# Nanobody mutants against a RelE/ParE family toxin

A phenylalanine on one helix of the target lay between two loops of the starting nanobody, in a site formed by two helices and a neighbouring strand. The target was a type II toxin-antitoxin system RelE/ParE family toxin from Lentilactobacillus kefiri. Every structure and binding effect described here was computed, not measured.

Target sequence: MEKYELLYTDSFANSLDTFISDWKKLKLSQKKIDQYVQKIFELVHSLEYFSDRFADVTDLYQFDQRTRRILIGRQYAIMYRVDQKSRRVYVGSLVSQTQMNFKF

Starting nanobody: EVQLVESGGGLVQAGGSLRLSCAASGRTDSIVAIGWFRQAPGKERTFVARILWFADLTYYADSVKGRFTISRDNAKNTVYLQMNSLKPEDTAIYYCAASNGYNIEKGVDYWGQGTQVTVSS

This is the structural model for those sequences.
């Protein structure tokens, strides 16, 4: 089973920071925020072994490159792209599942 | 390939303060968590504090809560450990550590060389 290197884009970093900030403004407890963030990374880390396992959403969002989406419960999603030649996965934006306007 | 370089260690009297810095370079785009471990003479290396590379989400060992603060400067790829109310039992080599995973205590992927902190009574 091939292991892919995970690379976190600026979009992922900025969106995660924004969601954490918003959760703090909504007064979610530190424990709750930690649980959400832990779940995000558990799902993302699964891509090291099965990078093609989640749905291709390139046409849904009209991306220029093949883009896949991890659903996180009913509320959030993470975009990602796979470079098979370099064995790398690029982790893109964390978004709400109803959001249609965002950058990778 | 990530390089971690610590600085800021030294000798300080009990009750005093020090600020450690850890500068990261190389392939930092794979780092998820970064923080500090310490090793007292004759003891195992133990966890001190961690912050997410991307966000101000911190976690501390119980022995340092309320006295130590971890922070980051994204523009400089640098993480800081502000150590206040230092005690002789804080004497140790402090190692910067980074992980490609969320839980740095389950696996460190990159270590710095360490910086000595000595707290005299």
């Amino acid at each position: 089973m091939e292991k892919y290197e995970l690379l976190y884009t600026d979009s992922f970093a900025n969106s995660l920071d924004t969601f954490i900030s918003d959760w703090k403004k909504l007064k979610l407890s530190q424990k709750k925020i930690d649980q959400y963030v832990q779940k995000i990374f558990e799902l993302v880390h699964s891509l090291e072994y099965f990078s093609d396992r989640f749905a291709d959403v390139t046409d849904l969002y009209q991306f220029d490159q093949r883009t896949r989406r991890i659903l996180i419960g009913r509320q959030y999603a993470i975009m990602y792209r796979v470079d098979q030649k370099s064995r790398r996965v690029y982790v893109g934006s964390l978004v709400s599942q109803t959001q249609m306007n965002f950058k990778f | 390939e990530v390089q971690l370089v610590e600085s800021g260690g030294g000798l300080v009297q009990a009750g005093g303060s020090l600020r450690l810095s850890c500068a990261a370079s190389g392939r930092t785009d794979s780092i998820v968590a970064i923080g500090w471990f310490r090793q007292a003479p004759g003891k195992e290396r133990t966890f001190v504090a961690r912050i997410l590379w991307f966000a101000d989400l911190t976690y501390y060992a119980d022995s340092v809560k309320g006295r130590f603060t971890i922070s980051r400067d994204n523009a400089k790829n640098t993480v800081y450990l502000q150590m206040n109310s230092l005690k002789p039992e804080d004497t140790a080599i402090y190692y910067c550590a980074a992980s490609n995973g969320y839980n740095i205590e389950k696996g460190v992927d990159y270590w710095g060389q360490g910086t000595q902190v000595t707290v005299s009574s």

Numbering runs sequentially along each chain, without an antibody scheme. Every mutation was made in the nanobody, and each mutant was built on and compared with the running best.

(1) Valine 32 to isoleucine in CDR1, with alanine 55 to phenylalanine in CDR2, was predicted to bind far worse than the starting design. Val32 had rested against the target's Tyr8 and Phe41, and Ala55 against its Asp17. The mutant could not be placed reliably, perhaps because one or both larger side chains lacked room.

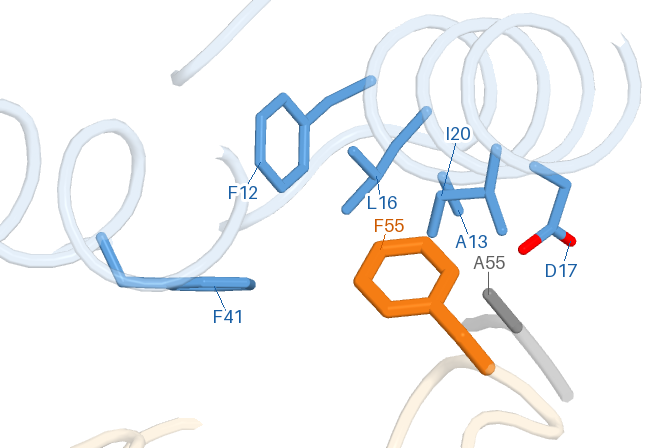
Alanine 55 to phenylalanine near target Phe12, Ala13, Leu16, Asp17, Ile20 and Phe41, with the old side chain gray, the new one orange and target residues blue. Throughout, dashed lines are the polar contacts of just the one model drawn; some don't hold up in repeat predictions, and the text doesn't count them.

(2) Leucine 57 to phenylalanine in CDR2 outperformed the starting design in silico and became the running best. Leucine had touched target Ile33 and Val37, whereas the ring reached Ile20, Gln30, Ile33 and Asp34, probably filling the space between the helices more fully. The nanobody's Asp56 backbone also gained a hydrogen bond to target Asp17, and its Tyr102 met target Asp34.

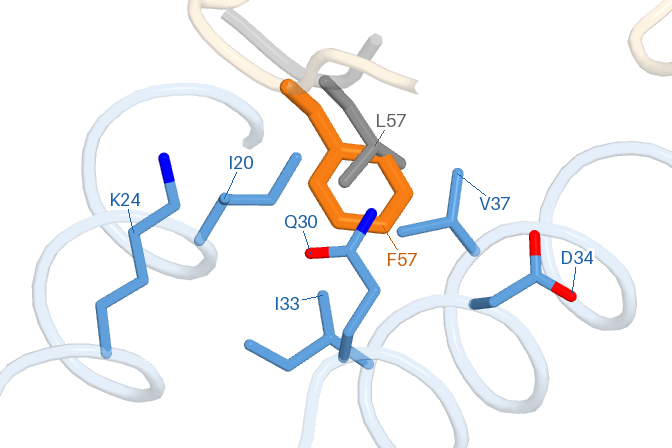
Leucine 57 to phenylalanine among target Ile20, Lys24, Gln30, Ile33, Asp34 and Val37.

(3) With aspartate 56 to glycine, the modelled interface deteriorated sharply. The Asp56 backbone had hydrogen-bonded to target Asp17 and Lys24, but the mutant yielded no trustworthy binding arrangement. Glycine's flexibility may have unsettled CDR2.

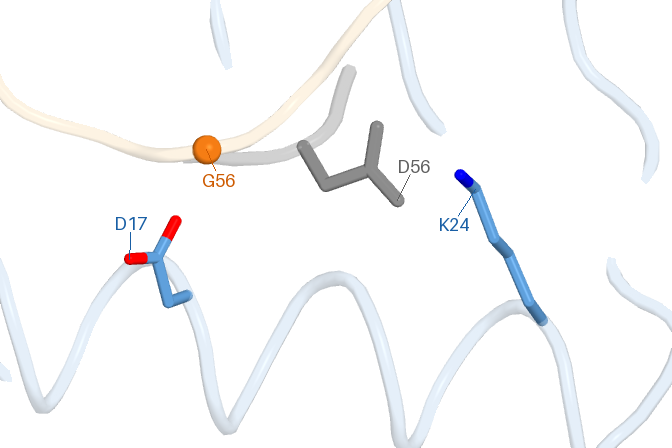
Aspartate 56 to glycine beside target Asp17 and Lys24.

(4) Aspartate 29 to valine in CDR1, with phenylalanine 57 to glutamate, was inferior by the score. The nanobody docked differently: position 29 moved from the fringe of target Leu7 and Tyr8 to Asp34, while position 57 left the helices for Tyr8. A charge may have suited the largely hydrophobic phenylalanine site poorly, although the two effects could not be separated.

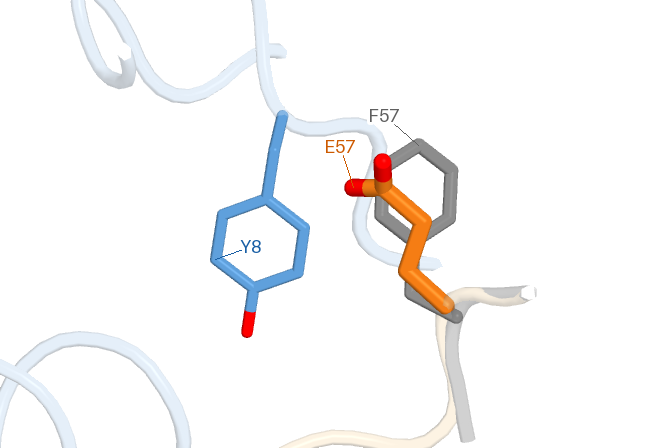
Phenylalanine 57 to glutamate near target Tyr8, with the old binder laid onto the new pose.

(5) Aspartate 29 to asparagine was predicted to bind better and was carried forward. Aspartate had only grazed the target strand in the running best. Asparagine lay against target Leu7 and formed a backbone-to-backbone hydrogen bond with Tyr8, although the nanobody's Phe54 lost contact with target Phe41. A neutral amide probably sat more easily beside leucine than a carboxylate did.

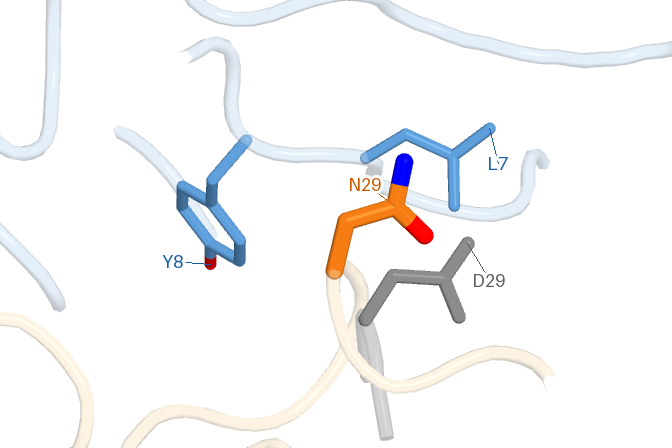
Aspartate 29 to asparagine beside target Leu7 and Tyr8.

(6) Arginine 27 to asparagine in CDR1 underperformed in silico. Arginine had formed a salt bridge with target Glu5 and leaned on Leu7, while the shorter asparagine scarcely reached Glu5. These contacts apparently outweighed any repulsion from the target's nearby Arg88.

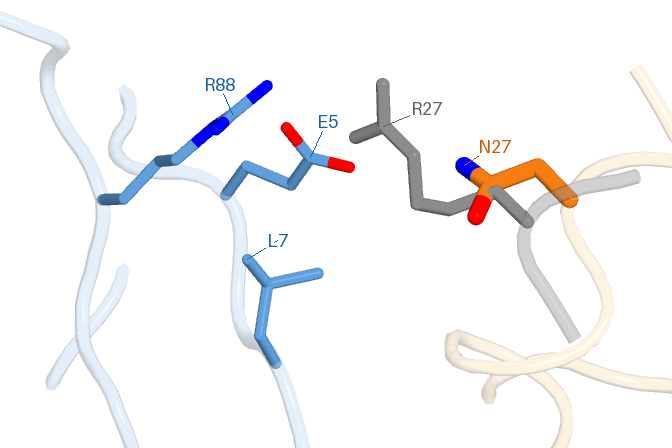
Arginine 27 to asparagine near target Glu5, Leu7 and Arg88.

(7) Glycine 101 to serine and tyrosine 102 to arginine, both in CDR3, were together far inferior by the score. Position 101 remained marginal to target His45. Tyr102 had hydrogen-bonded to target Asp34 and covered Val37, Gln38 and Phe41; arginine formed a salt bridge with Asp34 but lost Val37. CDR2 gained target Leu16 but released Gln30. Losing the ring was a plausible cause, though serine may have contributed.

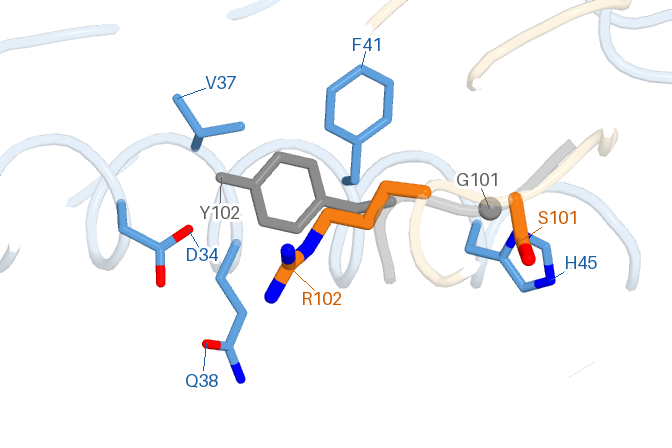
Tyrosine 102 to arginine and glycine 101 to serine along target Asp34, Val37, Gln38, Phe41 and His45.

(8) Aspartate 56 to serine was predicted to bind worse. The backbone kept its hydrogen bond to target Lys24 and added one to Asp17, which was absent from the running best, so the contacts did not explain the decline. A negative charge near Lys24 may have been useful.

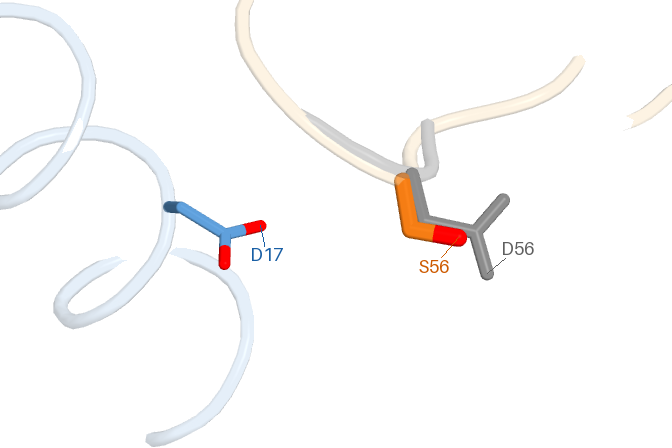
Aspartate 56 to serine beside target Asp17.

(9) The modelled interface deteriorated greatly with tyrosine 102 to asparagine. Of tyrosine's partners on the target, only Phe41 remained, and the hydrogen bond to Asp34 disappeared. The small amide seemed unable to span the helix face, even though the nanobody's Phe57 picked up target Val37.

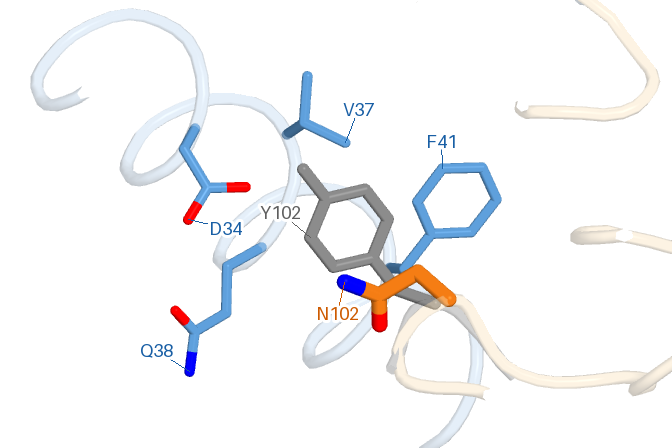
Tyrosine 102 to asparagine facing target Asp34, Val37, Gln38 and Phe41.

(10) Asparagine 100 to leucine, with glycine 101 to arginine, improved the modelled interface, and both mutations entered the running best. Position 100 kept its backbone hydrogen bond to target His45. Where glycine had hardly met His45, arginine lay against it and formed a salt bridge with target Glu48, despite approaching the positive Lys3. That pairing offered a likely explanation, but neither mutation was tested alone.

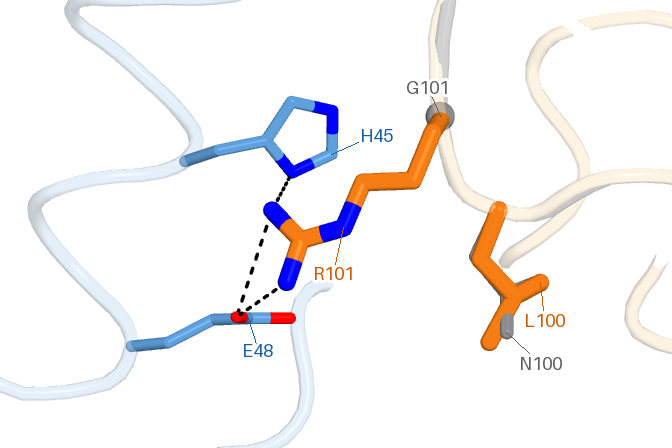
Glycine 101 to arginine and asparagine 100 to leucine near target His45 and Glu48.

(11) Leucine 100 to tyrosine underperformed in silico. The backbone bond to target His45 persisted, and the ring found no partner. The nanobody's Ser30 gained a hydrogen bond to the backbone of target Leu6, and its Arg101 moved away from target Lys3. None of this accounted for the loss.

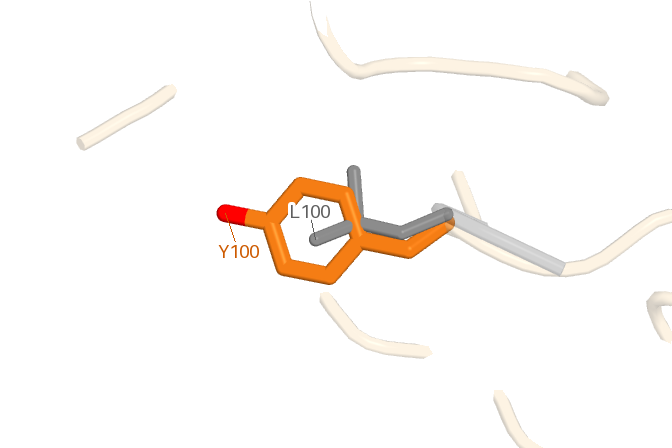
Leucine 100 to tyrosine, with no target residue close enough to be drawn.

(12) Phenylalanine 57 to serine was inferior by the score. A hydrogen bond to target Asp34 replaced the ring's broad packing. The nanobody's Ala55, Asp56 and Thr58 also lost their respective contacts with target Asp17, Lys24 and Gln30, suggesting that the ring had helped seat the whole loop.

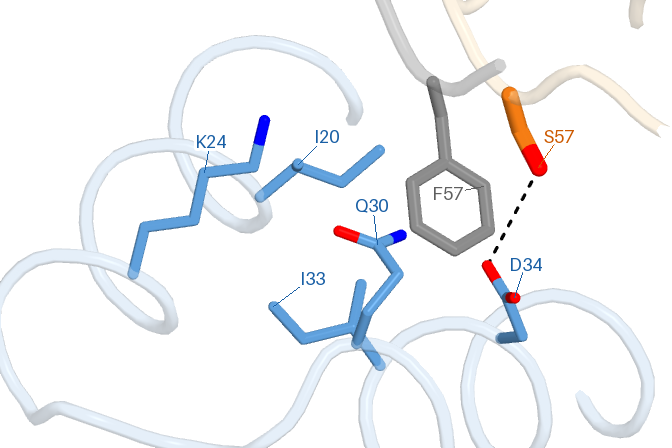
Phenylalanine 57 to serine among target Ile20, Lys24, Gln30, Ile33 and Asp34.

(13) Asparagine 29 to phenylalanine, with alanine 55 to glutamate, was predicted to bind much worse. Phe29 touched target Glu5 and Leu7 but lacked the backbone bond to Tyr8. Glu55 reached target Ile20 while placing its negative charge beside Asp17. Although Ser30 bonded to target Leu6, Arg27 left target Leu7, and CDR2 lost its backbone bonds to target Lys24 and Gln30. Either mutation could have been responsible.

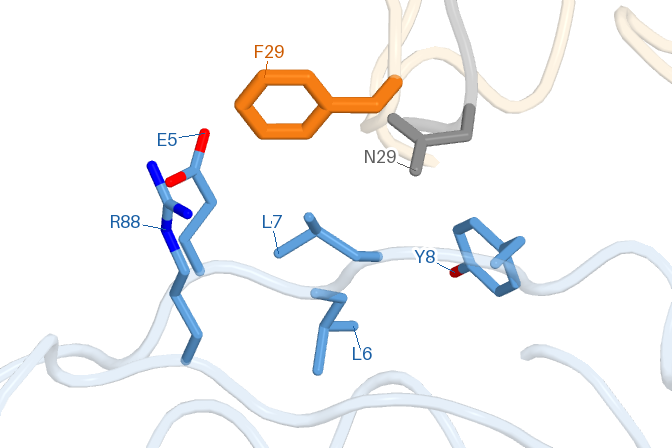
Asparagine 29 to phenylalanine beside target Glu5, Leu6, Leu7, Tyr8 and Arg88.

(14) Phenylalanine 57 to tryptophan performed about equally in silico and was not retained. The larger ring kept all of phenylalanine's partners and added target Lys24. The site thus appeared to accept more aromatic bulk without rewarding it.

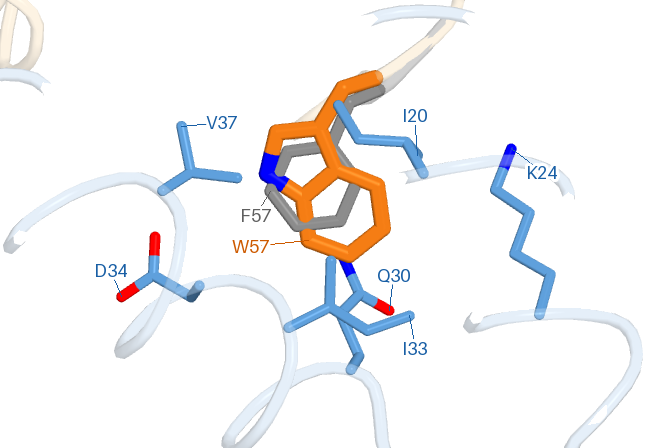
Phenylalanine 57 to tryptophan among target Ile20, Lys24, Gln30, Ile33, Asp34 and Val37.

(15) With serine 30 to glycine and leucine 100 to phenylalanine, the modelled interface deteriorated. Serine had brushed target Leu6, Leu7 and Tyr8, and glycine brushed only Tyr8. Position 100 still bonded to target His45 through its backbone. Arg27 lost target Leu7 and Asn29 its bond to target Tyr8, hinting at a looser CDR1, although a ring at position 100 had already fared worse alone.

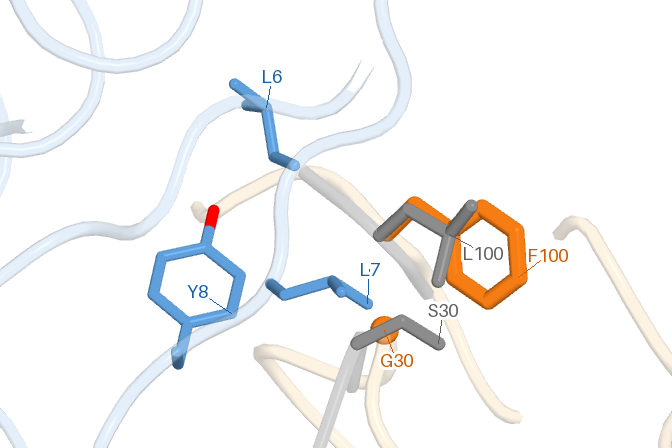
Serine 30 to glycine and leucine 100 to phenylalanine, with target Leu6, Leu7 and Tyr8.

(16) Tyrosine 102 to lysine was predicted to bind worse. Lysine kept contact with target Val37, Gln38 and Phe41 and formed a salt bridge with Asp34. Both it and the nanobody's Asn103 hydrogen-bonded to Gln38. Despite these additions, a flexible chain may have covered the helix less well than a flat ring.

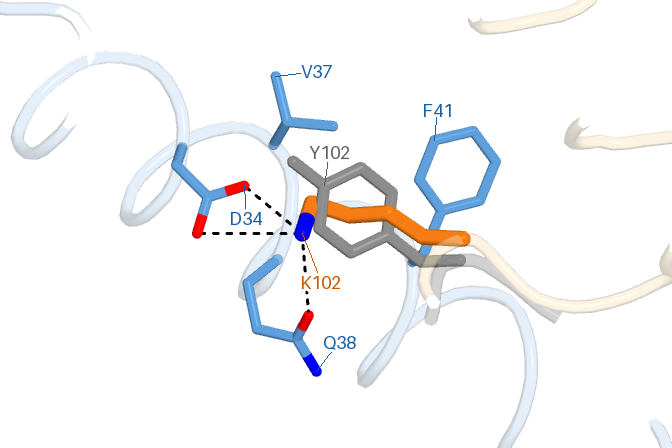
Lysine replacing tyrosine 102 along target Asp34, Val37, Gln38 and Phe41.

(17) Aspartate 56 to glutamate left the score essentially unchanged and was not adopted. The backbone bond to target Lys24 remained and one to Asp17 appeared. Serine had made the same bonds yet fared worse, which suggested that the negative charge mattered.

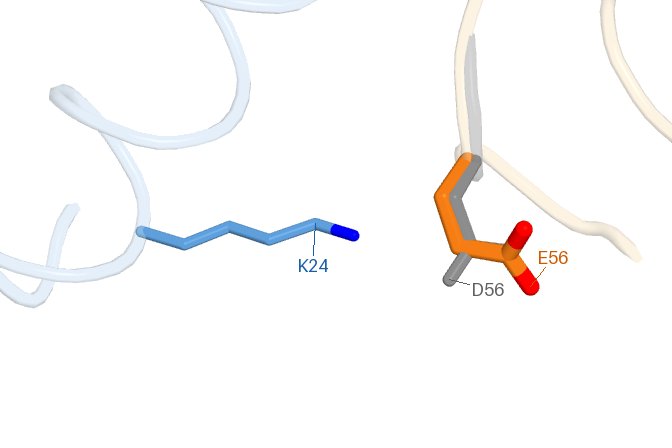
Aspartate 56 to glutamate beside target Lys24.

The best design overall was mutant 10, which carried aspartate 29 to asparagine, leucine 57 to phenylalanine, asparagine 100 to leucine and glycine 101 to arginine. It was predicted to bind far better than the starting nanobody, and its interface was modelled with confidence.

Final nanobody: EVQLVESGGGLVQAGGSLRLSCAASGRTNSIVAIGWFRQAPGKERTFVARILWFADFTYYADSVKGRFTISRDNAKNTVYLQMNSLKPEDTAIYYCAASLRYNIEKGVDYWGQGTQVTVSS

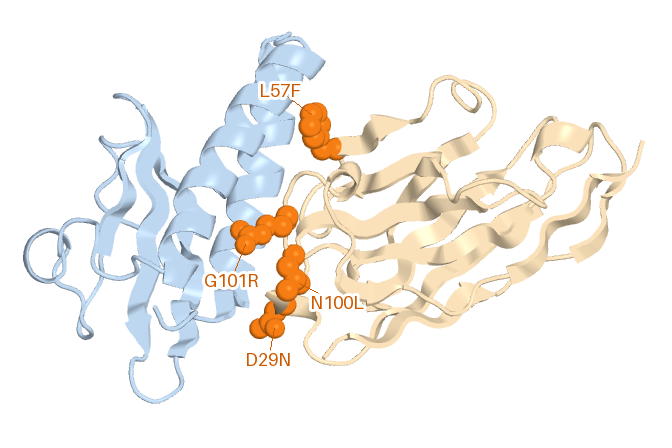
The final complex, with the target pale blue, the nanobody pale orange and side chains differing from the start as orange spheres.

The predictions favored aromatic side chains against this target's helices: phenylalanine or tryptophan at nanobody position 57, by target Ile20 and Ile33, and tyrosine at 102, spanning target Asp34 to Phe41. Along the target strand, they favored arginine at 27 for Glu5 and asparagine at 29 for Leu7 and Tyr8. An acidic residue suited position 56, near target Lys24, and Leu100 with Arg101 suited the region around target His45 and Glu48. The nanobody's Val32, Phe54 and framework Arg72 completed the modelled interface, with Phe54 against target Tyr8, Phe12 and Ala13, and Arg72 paired with target Asp17, though neither of those two was varied. The predictions disfavored glycine or serine at 56, small polar residues at 57 or 102, basic residues at 102 and rings at 100. Larger residues at 55 also fared badly, but were tested only alongside other mutations.